Mutations in a minibinder designed against a bacterial nucleoside 2-deoxyribosyltransferase

The target is a bacterial nucleoside 2-deoxyribosyltransferase.

Target sequence: MKVYLSGPIENAINDGADWRKEITQWLKTRLGHDVFDPVIETRNIIEKYNAAEFRLLKKTNPVQYKKIFKDIIKVDLNAVVHDCDYLIVKWDESVFKGGGTHGEVTIAHWFNKPIFLVNFLSIEDVSSWIFSCADHFVNDFDDLKIKLEEMYSE

Starting binder sequence: SIEEDIRVLGSLPRDSPEYKRLRARLFMRLVRLPEDDAAIDRAAAPFFSPKQRARIREWRREYNAFLAAAQ

Structure prediction before any mutation:
């Protein structure tokens, strides 16, 4: 089994890398699941283009920014659709400053990928679209681990 | 459809990656399906152990409680 680790990157603390690193170690050791970590893949793409000031590129060279970001989108959506079997989504206030997590959840739903949503907001603040796409809601990563073992162990 | 997933699962080698992926999808679909627990248990029986079927029933109770709380 392979999981896509969806959630805010841009505008999240440390690109949301810390929770992804922690859950990756748990997934590999407890379930034997492989992980697609989009933070790592985004950094690899940016390095390939030698785009050291990538955040500024949106203002200074928007054509090149779009070119690079389209490759990021392509890699990430290909992973959701073709490489991964399910999604883990961290849903917190940082999602409102971007659109990538919404898109990943939507495409995962369209391709019938199981979606576990780790919700840090009140349920009333989760949009109808995301509420309807997500398959299972948990309130923290400890509860997520219990649910994943129940579903995938055996 | 769930019926198609069940048909395809019945034709796959149980140790294949495809079987494992489709079985996990069937689990989640059965959790959300608006049928009584007896119907769910019958649909799950070819693919899920009694312990796993008990887990499906527990997840169904939690899902329905979640929906009630979201009203």
């Amino acid at each position: 089994m392979k999981v896509y680790l969806s959630g805010p990157i841009e505008n999240a603390i440390n690109d949301g890398a810390d929770w992804r690193k922690e859950i990756t170690q748990w997934l590999k050791t407890r379930l034997g699941h492989d992980v697609f970590d989009p933070v790592i893949e985004t950094r690899n793409i940016i390095e390939k283009y030698n785009a050291a000031e990538f955040r500024l590129l949106k203002k200074t060279n928007p054509v090149q920014y779009k070119k690079i970001f389209k490759d990021i989108i392509k890699v990430d959506l290909n992973a959701v659709v073709h490489d991964c079997d399910y999604l883990i989504v961290k849903w917190d206030e940082s999602v409102f400053k971007g659109g990538g997590t919404h898109g990943e959840v939507t495409i995962a739903h369209w391709f019938n990928k199981p979606i576990f949503l780790v919700n840090f907001l009140s349920i009333e603040d989760v949009s109808s679209w995301i509420f309807s796409c997500a398959d299972h809601f948990v309130n923290d990563f400890d509860d997520l681990k219990i649910k994943l073992e129940e579903m995938y162990s055996e | 459809s769930i019926e198609e997933d069940i048909r395809v699962l019945g034709s796959l080698p149980r140790d294949s990656p495809e079987y494992k992926r489709l079985r996990a999808r069937l689990f989640m679909r059965l959790v959300r399906l608006p049928e009584d627990d007896a119907a769910i248990d019958r649909a799950a029986a070819p693919f899920f152990s009694p312990k796993q079927r008990a887990r499906i029933r527990e997840w169904r109770r939690e899902y329905n409680a979640f929906l009630a709380a979201a009203q």

All structures and binding outcomes described here come from computation, and none from experiment.

Round 1 applies Trp59→Tyr to the starting design, which serves as the current lead. In binder helix 4, Trp59 lies against target residues Phe116, His136, Lys147, Glu150 and Met151 and hydrogen-bonds to Glu150. Against the target, the mutation makes for a worse predicted binder. The variant cannot be placed reliably and is dropped. Tyrosine's smaller ring and differently positioned donor probably cannot reproduce both the coverage and the hydrogen bond of the indole.

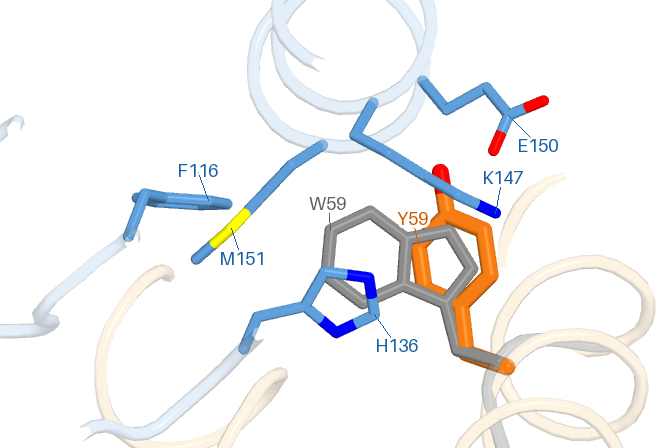
Trp59→Tyr overlaid on the earlier pose, with the old side chain gray, the new one orange, and target Phe116, His136, Lys147, Glu150 and Met151 blue. Throughout, dashed lines are the polar contacts of just the one model drawn; the text follows the consensus of the predictions, so the two can differ.

Round 2 tests Arg21→Ile in binder helix 2, where the arginine rests on target Asp85 and forms a salt bridge with it. The binder bearing isoleucine is predicted to stick less well than the current lead and is discarded. No dependable bound arrangement emerges, plausibly because a hydrocarbon side chain offers the carboxylate no partner.

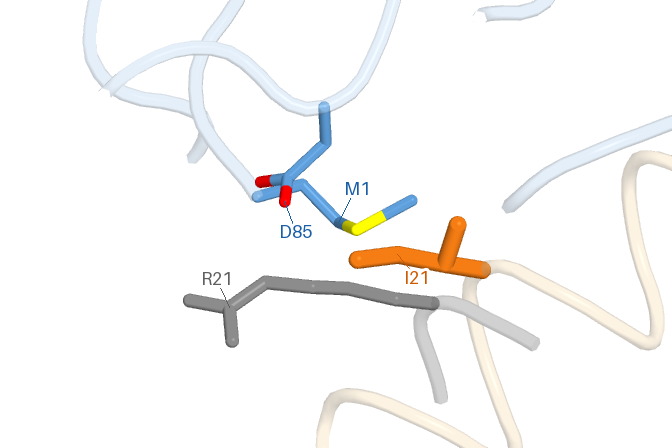
Arg21→Ile with target Met1 and Asp85.

Round 3 introduces Phe66→Leu in helix 4, where the ring contacts a hydrophobic patch formed by target Ile123, Phe131 and Phe137. Predicted binding is essentially preserved, and the lead stays as it is. Leucine reaches the same residues, while binder Arg21, Met28 and Leu67 pick up target Met1, Phe116 and Phe131, respectively. An aromatic ring appears dispensable here.

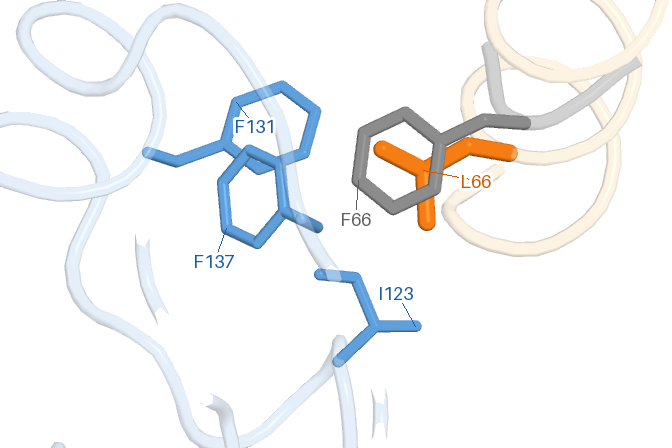
Phe66→Leu with target Ile123, Phe131 and Phe137.

Round 4 makes Met28→Trp in helix 2, replacing a side chain that nestles against target Asp135, His136 and Met151. The mutation yields a poorer binder in the prediction and is rejected. The model finds no trustworthy placement for it. A rigid indole may be too bulky for a space that flexible methionine can adapt to.

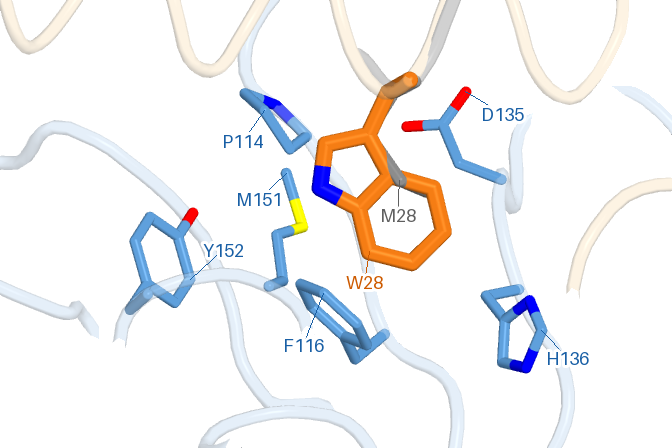
Met28→Trp overlaid on the earlier pose, with target Pro114, Phe116, Asp135, His136, Met151 and Tyr152.

Round 5 examines Arg29→Phe at a helix 2 position that only grazes target Asn112. This binder is expected to stick about as well as the current lead, which is retained. Phenylalanine finds no lasting partner, although binder Arg21 gains contact with target Met1, and binder Arg25 with target Pro114. The position seems peripheral to the interface.

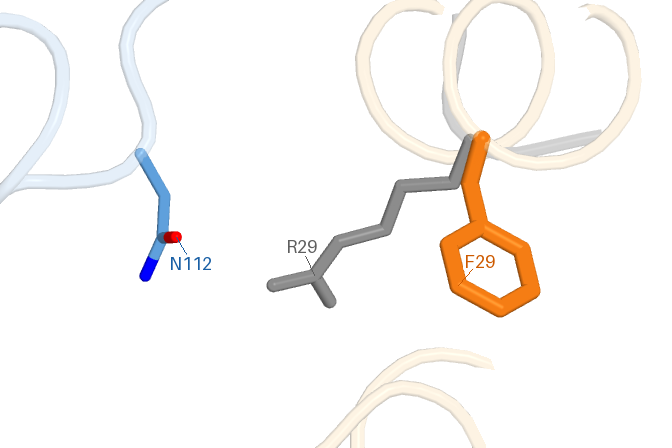
Arg29→Phe with target Asn112.

Round 6 tests Arg21→Glu, reversing the charge of the binder residue that pairs with target Asp85. Predicted binding is impaired, and arginine stays. As with isoleucine, the complex cannot be modelled with confidence. Both replacements remove the salt bridge, the likely shared cause, and glutamate may also repel the aspartate.

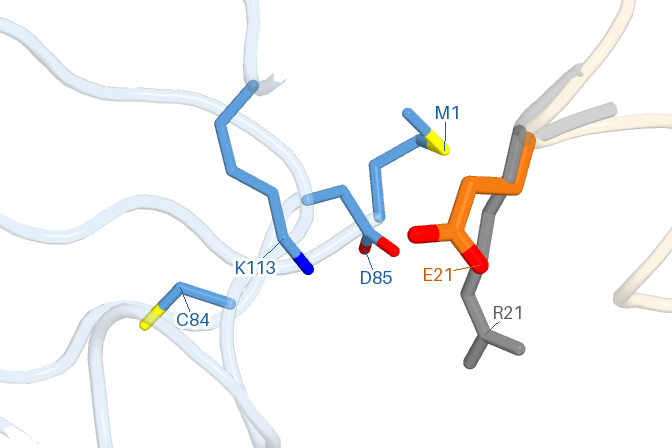
Arg21→Glu overlaid on the earlier pose, with target Met1, Cys84, Asp85 and Lys113.

Round 7 introduces Phe27→Trp in helix 2, where phenylalanine leans on target Met151. The mutation makes for a better predicted binder, which becomes the current lead. Tryptophan spans both Glu150 and Met151. Nearby, binder Met28 reaches target Phe116, and binder Arg32 hydrogen-bonds to the backbone of target Asp135. The broader ring probably helps by covering more of the target helix.

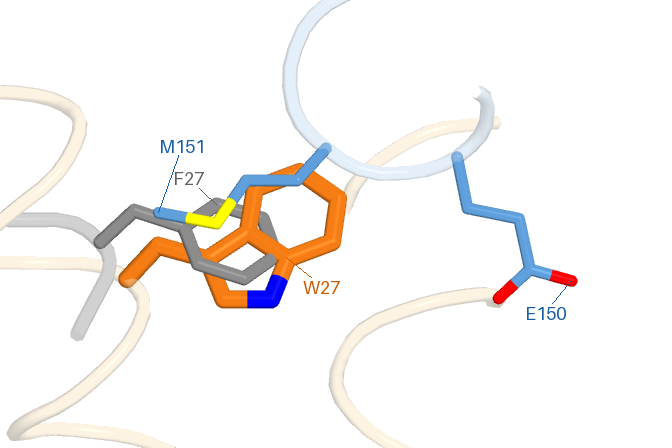
Phe27→Trp with target Glu150 and Met151.

Round 8 applies Phe66→Thr to the ring that sits on target Ile123, Phe131 and Phe137. The binder bearing threonine is predicted to stick better than the current lead and replaces it. Thr66 keeps Ile123 and Phe137, leaving Phe131 to binder Leu67 and Ala70. Binder Arg21 gains target Met1, while Arg32 loses its backbone hydrogen bond. A compact side chain may let helix 4 settle closer to the patch. Leucine, intermediate in size, also brought in Leu67 but not Ala70, and gave no clear gain.

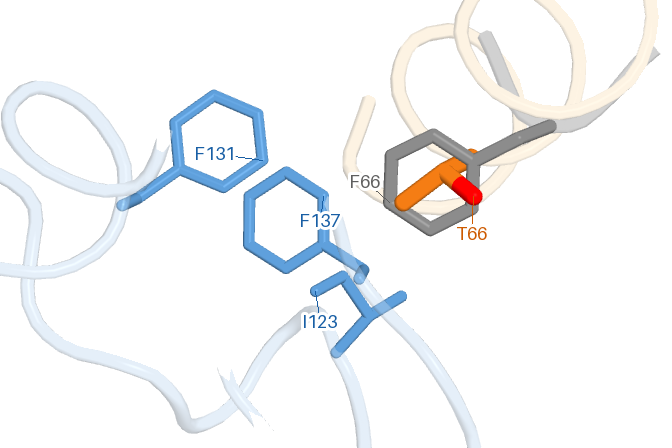
Phe66→Thr with target Ile123, Phe131 and Phe137.

Round 9 makes Val31→Ile in helix 2, where valine just brushes target His136. Modelled binding is weakened, so the mutation is set aside. Isoleucine makes no persistent target contact, and binder Met28 trades target His136 for Pro114. The extra carbon may disturb the seating of that methionine.

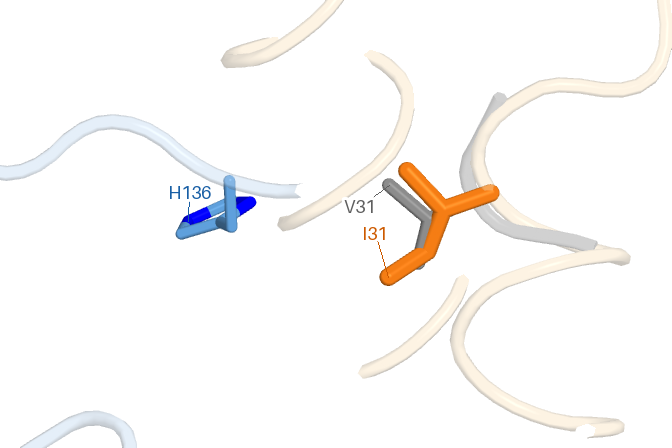
Val31→Ile with target His136.

Round 10 tests Arg32→Asn in helix 2, where arginine lies against target Asp135 and forms a salt bridge with it. The result is a better predicted binder, adopted as the current lead. Asparagine hydrogen-bonds to the backbone of Asp135, and binder Glu58 no longer sits near the like-charged target Glu150. A short amide may anchor this loop more precisely than a long, mobile arginine, though relief of the repulsion could also contribute.

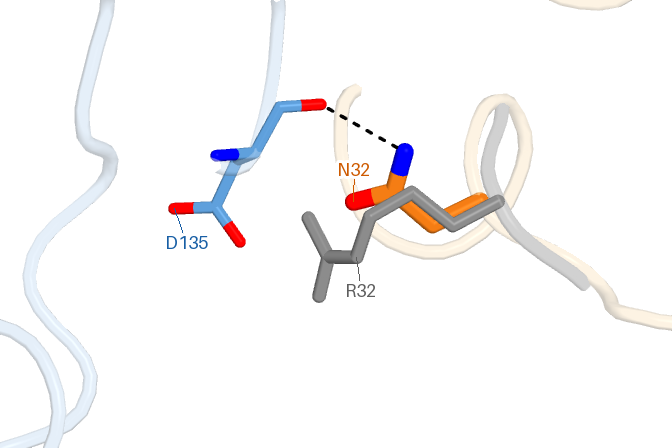
Arg32→Asn with target Asp135.

Round 11 examines Pro34→Met in a binder loop, at a residue with no sustained target contact. This binder is expected to stick far less well than the current lead and is discarded. Methionine also stays clear of the target, but binder Tyr63 loses its contact with target Phe137. Direct contacts do not explain so large a drop; proline may hold the loop in a shape that positions the helices.

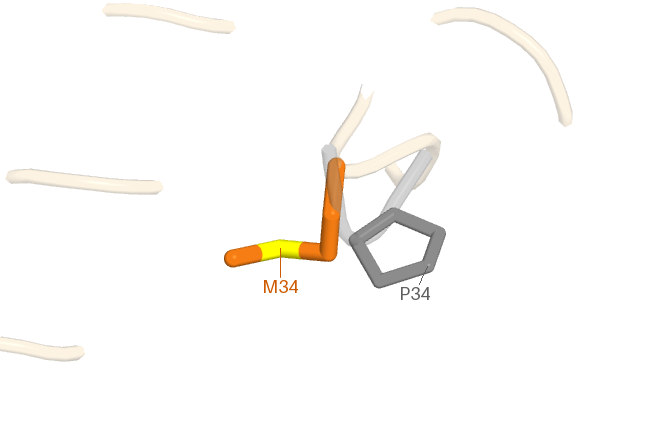
Pro34→Met, with no target residue near enough to be drawn.

Round 12 introduces Ala24→Pro in helix 2, where alanine touches target Tyr152. Predicted binding is improved, and the variant becomes the current lead. Proline contacts Met1 and Met151 as well as Tyr152, and binder Arg25 gains target Pro114. Although proline often disrupts helices, its compact nonpolar ring seems to fill this hydrophobic niche more fully than a methyl group.

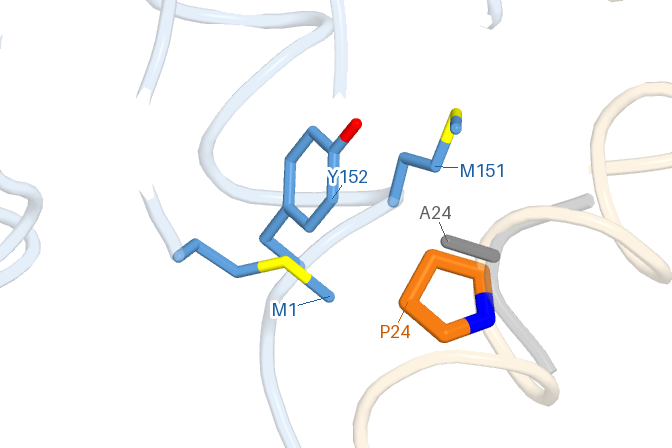
Ala24→Pro with target Met1, Met151 and Tyr152.

Round 13 applies Arg55→Lys in helix 4, where arginine now lies along target Glu150 and forms a salt bridge with it. The mutation makes for a worse predicted binder and is not kept. Lysine retains both interactions, but binder Arg23 and Gln52 lose their hydrogen bonds to the backbones of target Ser153 and Glu154. Binder Pro24 also slips off target Met151, and binder Glu58 again approaches Glu150. Charge alone appears insufficient, and the broad guanidinium group may help organize the target's C-terminal end.

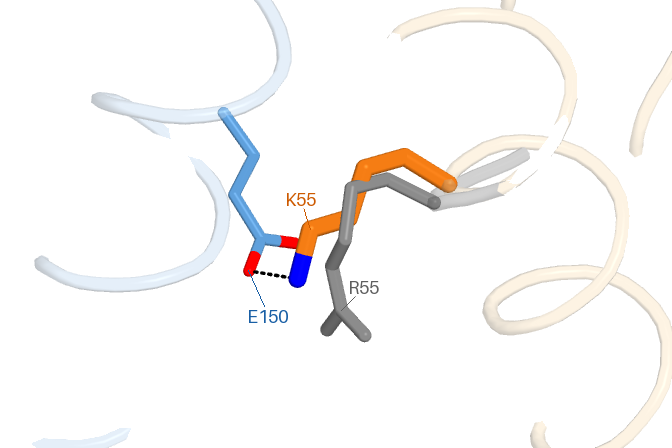
Arg55→Lys with target Glu150.

Round 14 makes Arg55→His, altering the same partner of target Glu150. The binder bearing histidine is predicted to stick far less well than the current lead, so arginine remains. Histidine touches Glu150 without a salt bridge. Binder Arg23 and Gln52 again lose their hydrogen bonds and Tyr63 leaves target Phe137, although Arg25 gains target Asn112. Short and mostly neutral, histidine probably fares worse than lysine because it gives up charge as well as shape.

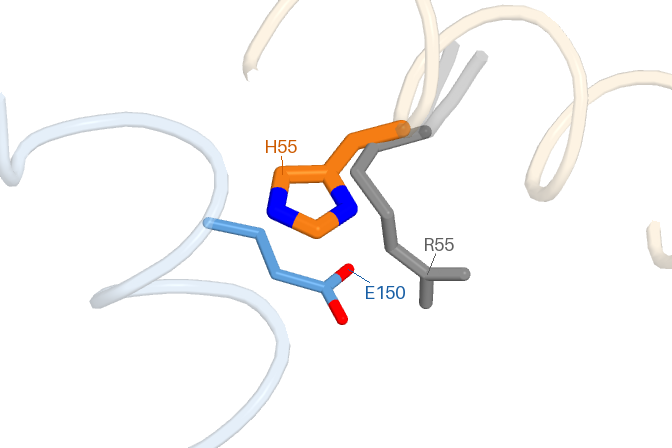
Arg55→His with target Glu150.

Round 15 tests Ala69→Phe in helix 4, where alanine only skims target Ile123 and Glu124. Computed binding is impaired, and the lead is unchanged. The ring does rest on Ile123, but binder Pro24 parts from target Met1, and binder Tyr63 from target Phe137. Added bulk may tilt the binder, costing more elsewhere than it gains locally.

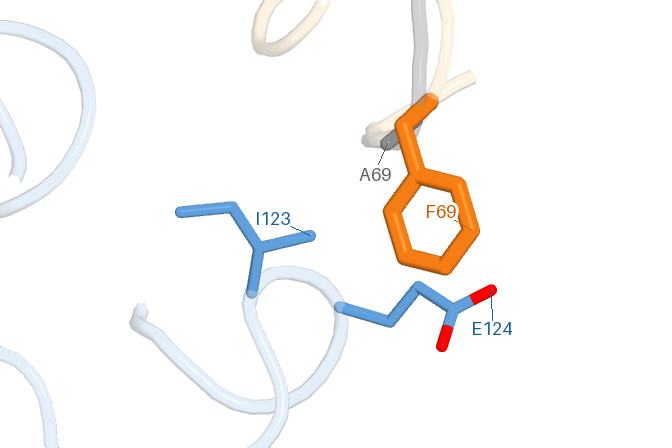
Ala69→Phe with target Ile123 and Glu124.

Round 16 examines Asn32→Met, replacing the amide that hydrogen-bonds to the backbone of target Asp135. The mutation gives a weaker predicted binder and is rejected. Methionine touches Asp135 without that bond, and binder Tyr63 loses target Phe137. Together with the arginine comparison, this suggests that a short hydrogen-bonding group suits the site better than a long side chain, charged or not.

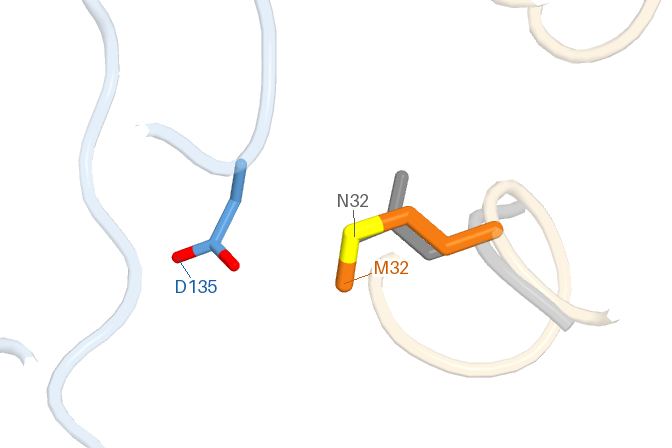
Asn32→Met with target Asp135.

The best design overall is the lead from round 12, carrying Ala24→Pro, Phe27→Trp, Arg32→Asn and Phe66→Thr. It is predicted to bind far better than the starting design, with a confidently modelled interface.

Final binder sequence: SIEEDIRVLGSLPRDSPEYKRLRPRLWMRLVNLPEDDAAIDRAAAPFFSPKQRARIREWRREYNATLAAAQ

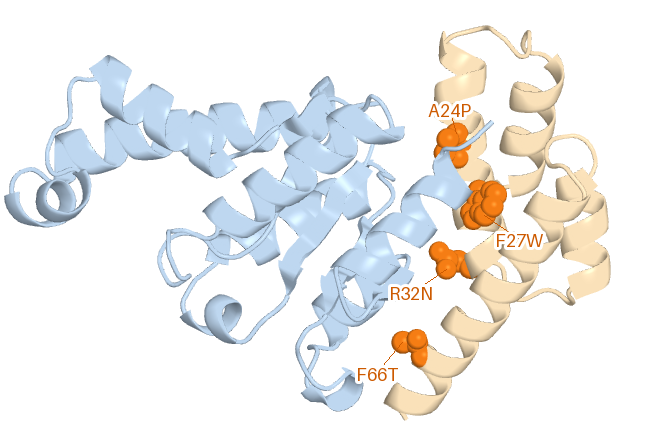
The final complex, with the target pale blue, the binder pale orange, and side chains that differ from the start as orange spheres.

The predictions favor a binder that covers the surface around target Met151 with closely fitted side chains. Binder Trp59 spans target Phe116, His136, Lys147 and Met151 and hydrogen-bonds to Glu150. Alongside it, the preferred binder residues are a flexible methionine at 28, a broad tryptophan at 27 and a compact proline at 24. On the target patch of Ile123, Phe131 and Phe137, the models prefer a small threonine at binder position 66, with Tyr63, Leu67 and Ala70 sharing the coverage.

Among polar contacts, the predictions favor binder Arg55 against target Glu150 and binder Asn32 against the backbone of target Asp135. Binder Glu62 pairs with target Lys147, while binder Arg23, Arg25 and Gln52 bond to the backbones of target Ser153, Asn112 and Glu154, though none of these binder positions was varied. Arginine is also favored at binder position 21, even though its early salt bridge to target Asp85 is not among the final design's main contacts.

The models argue against added bulk at binder positions 28, 31 and 69, tyrosine at 59, isoleucine or glutamate at 21, and methionine at 32. The largest predicted losses come from histidine at 55 and from replacing loop Pro34, which shows that a residue can matter without steadily touching the target.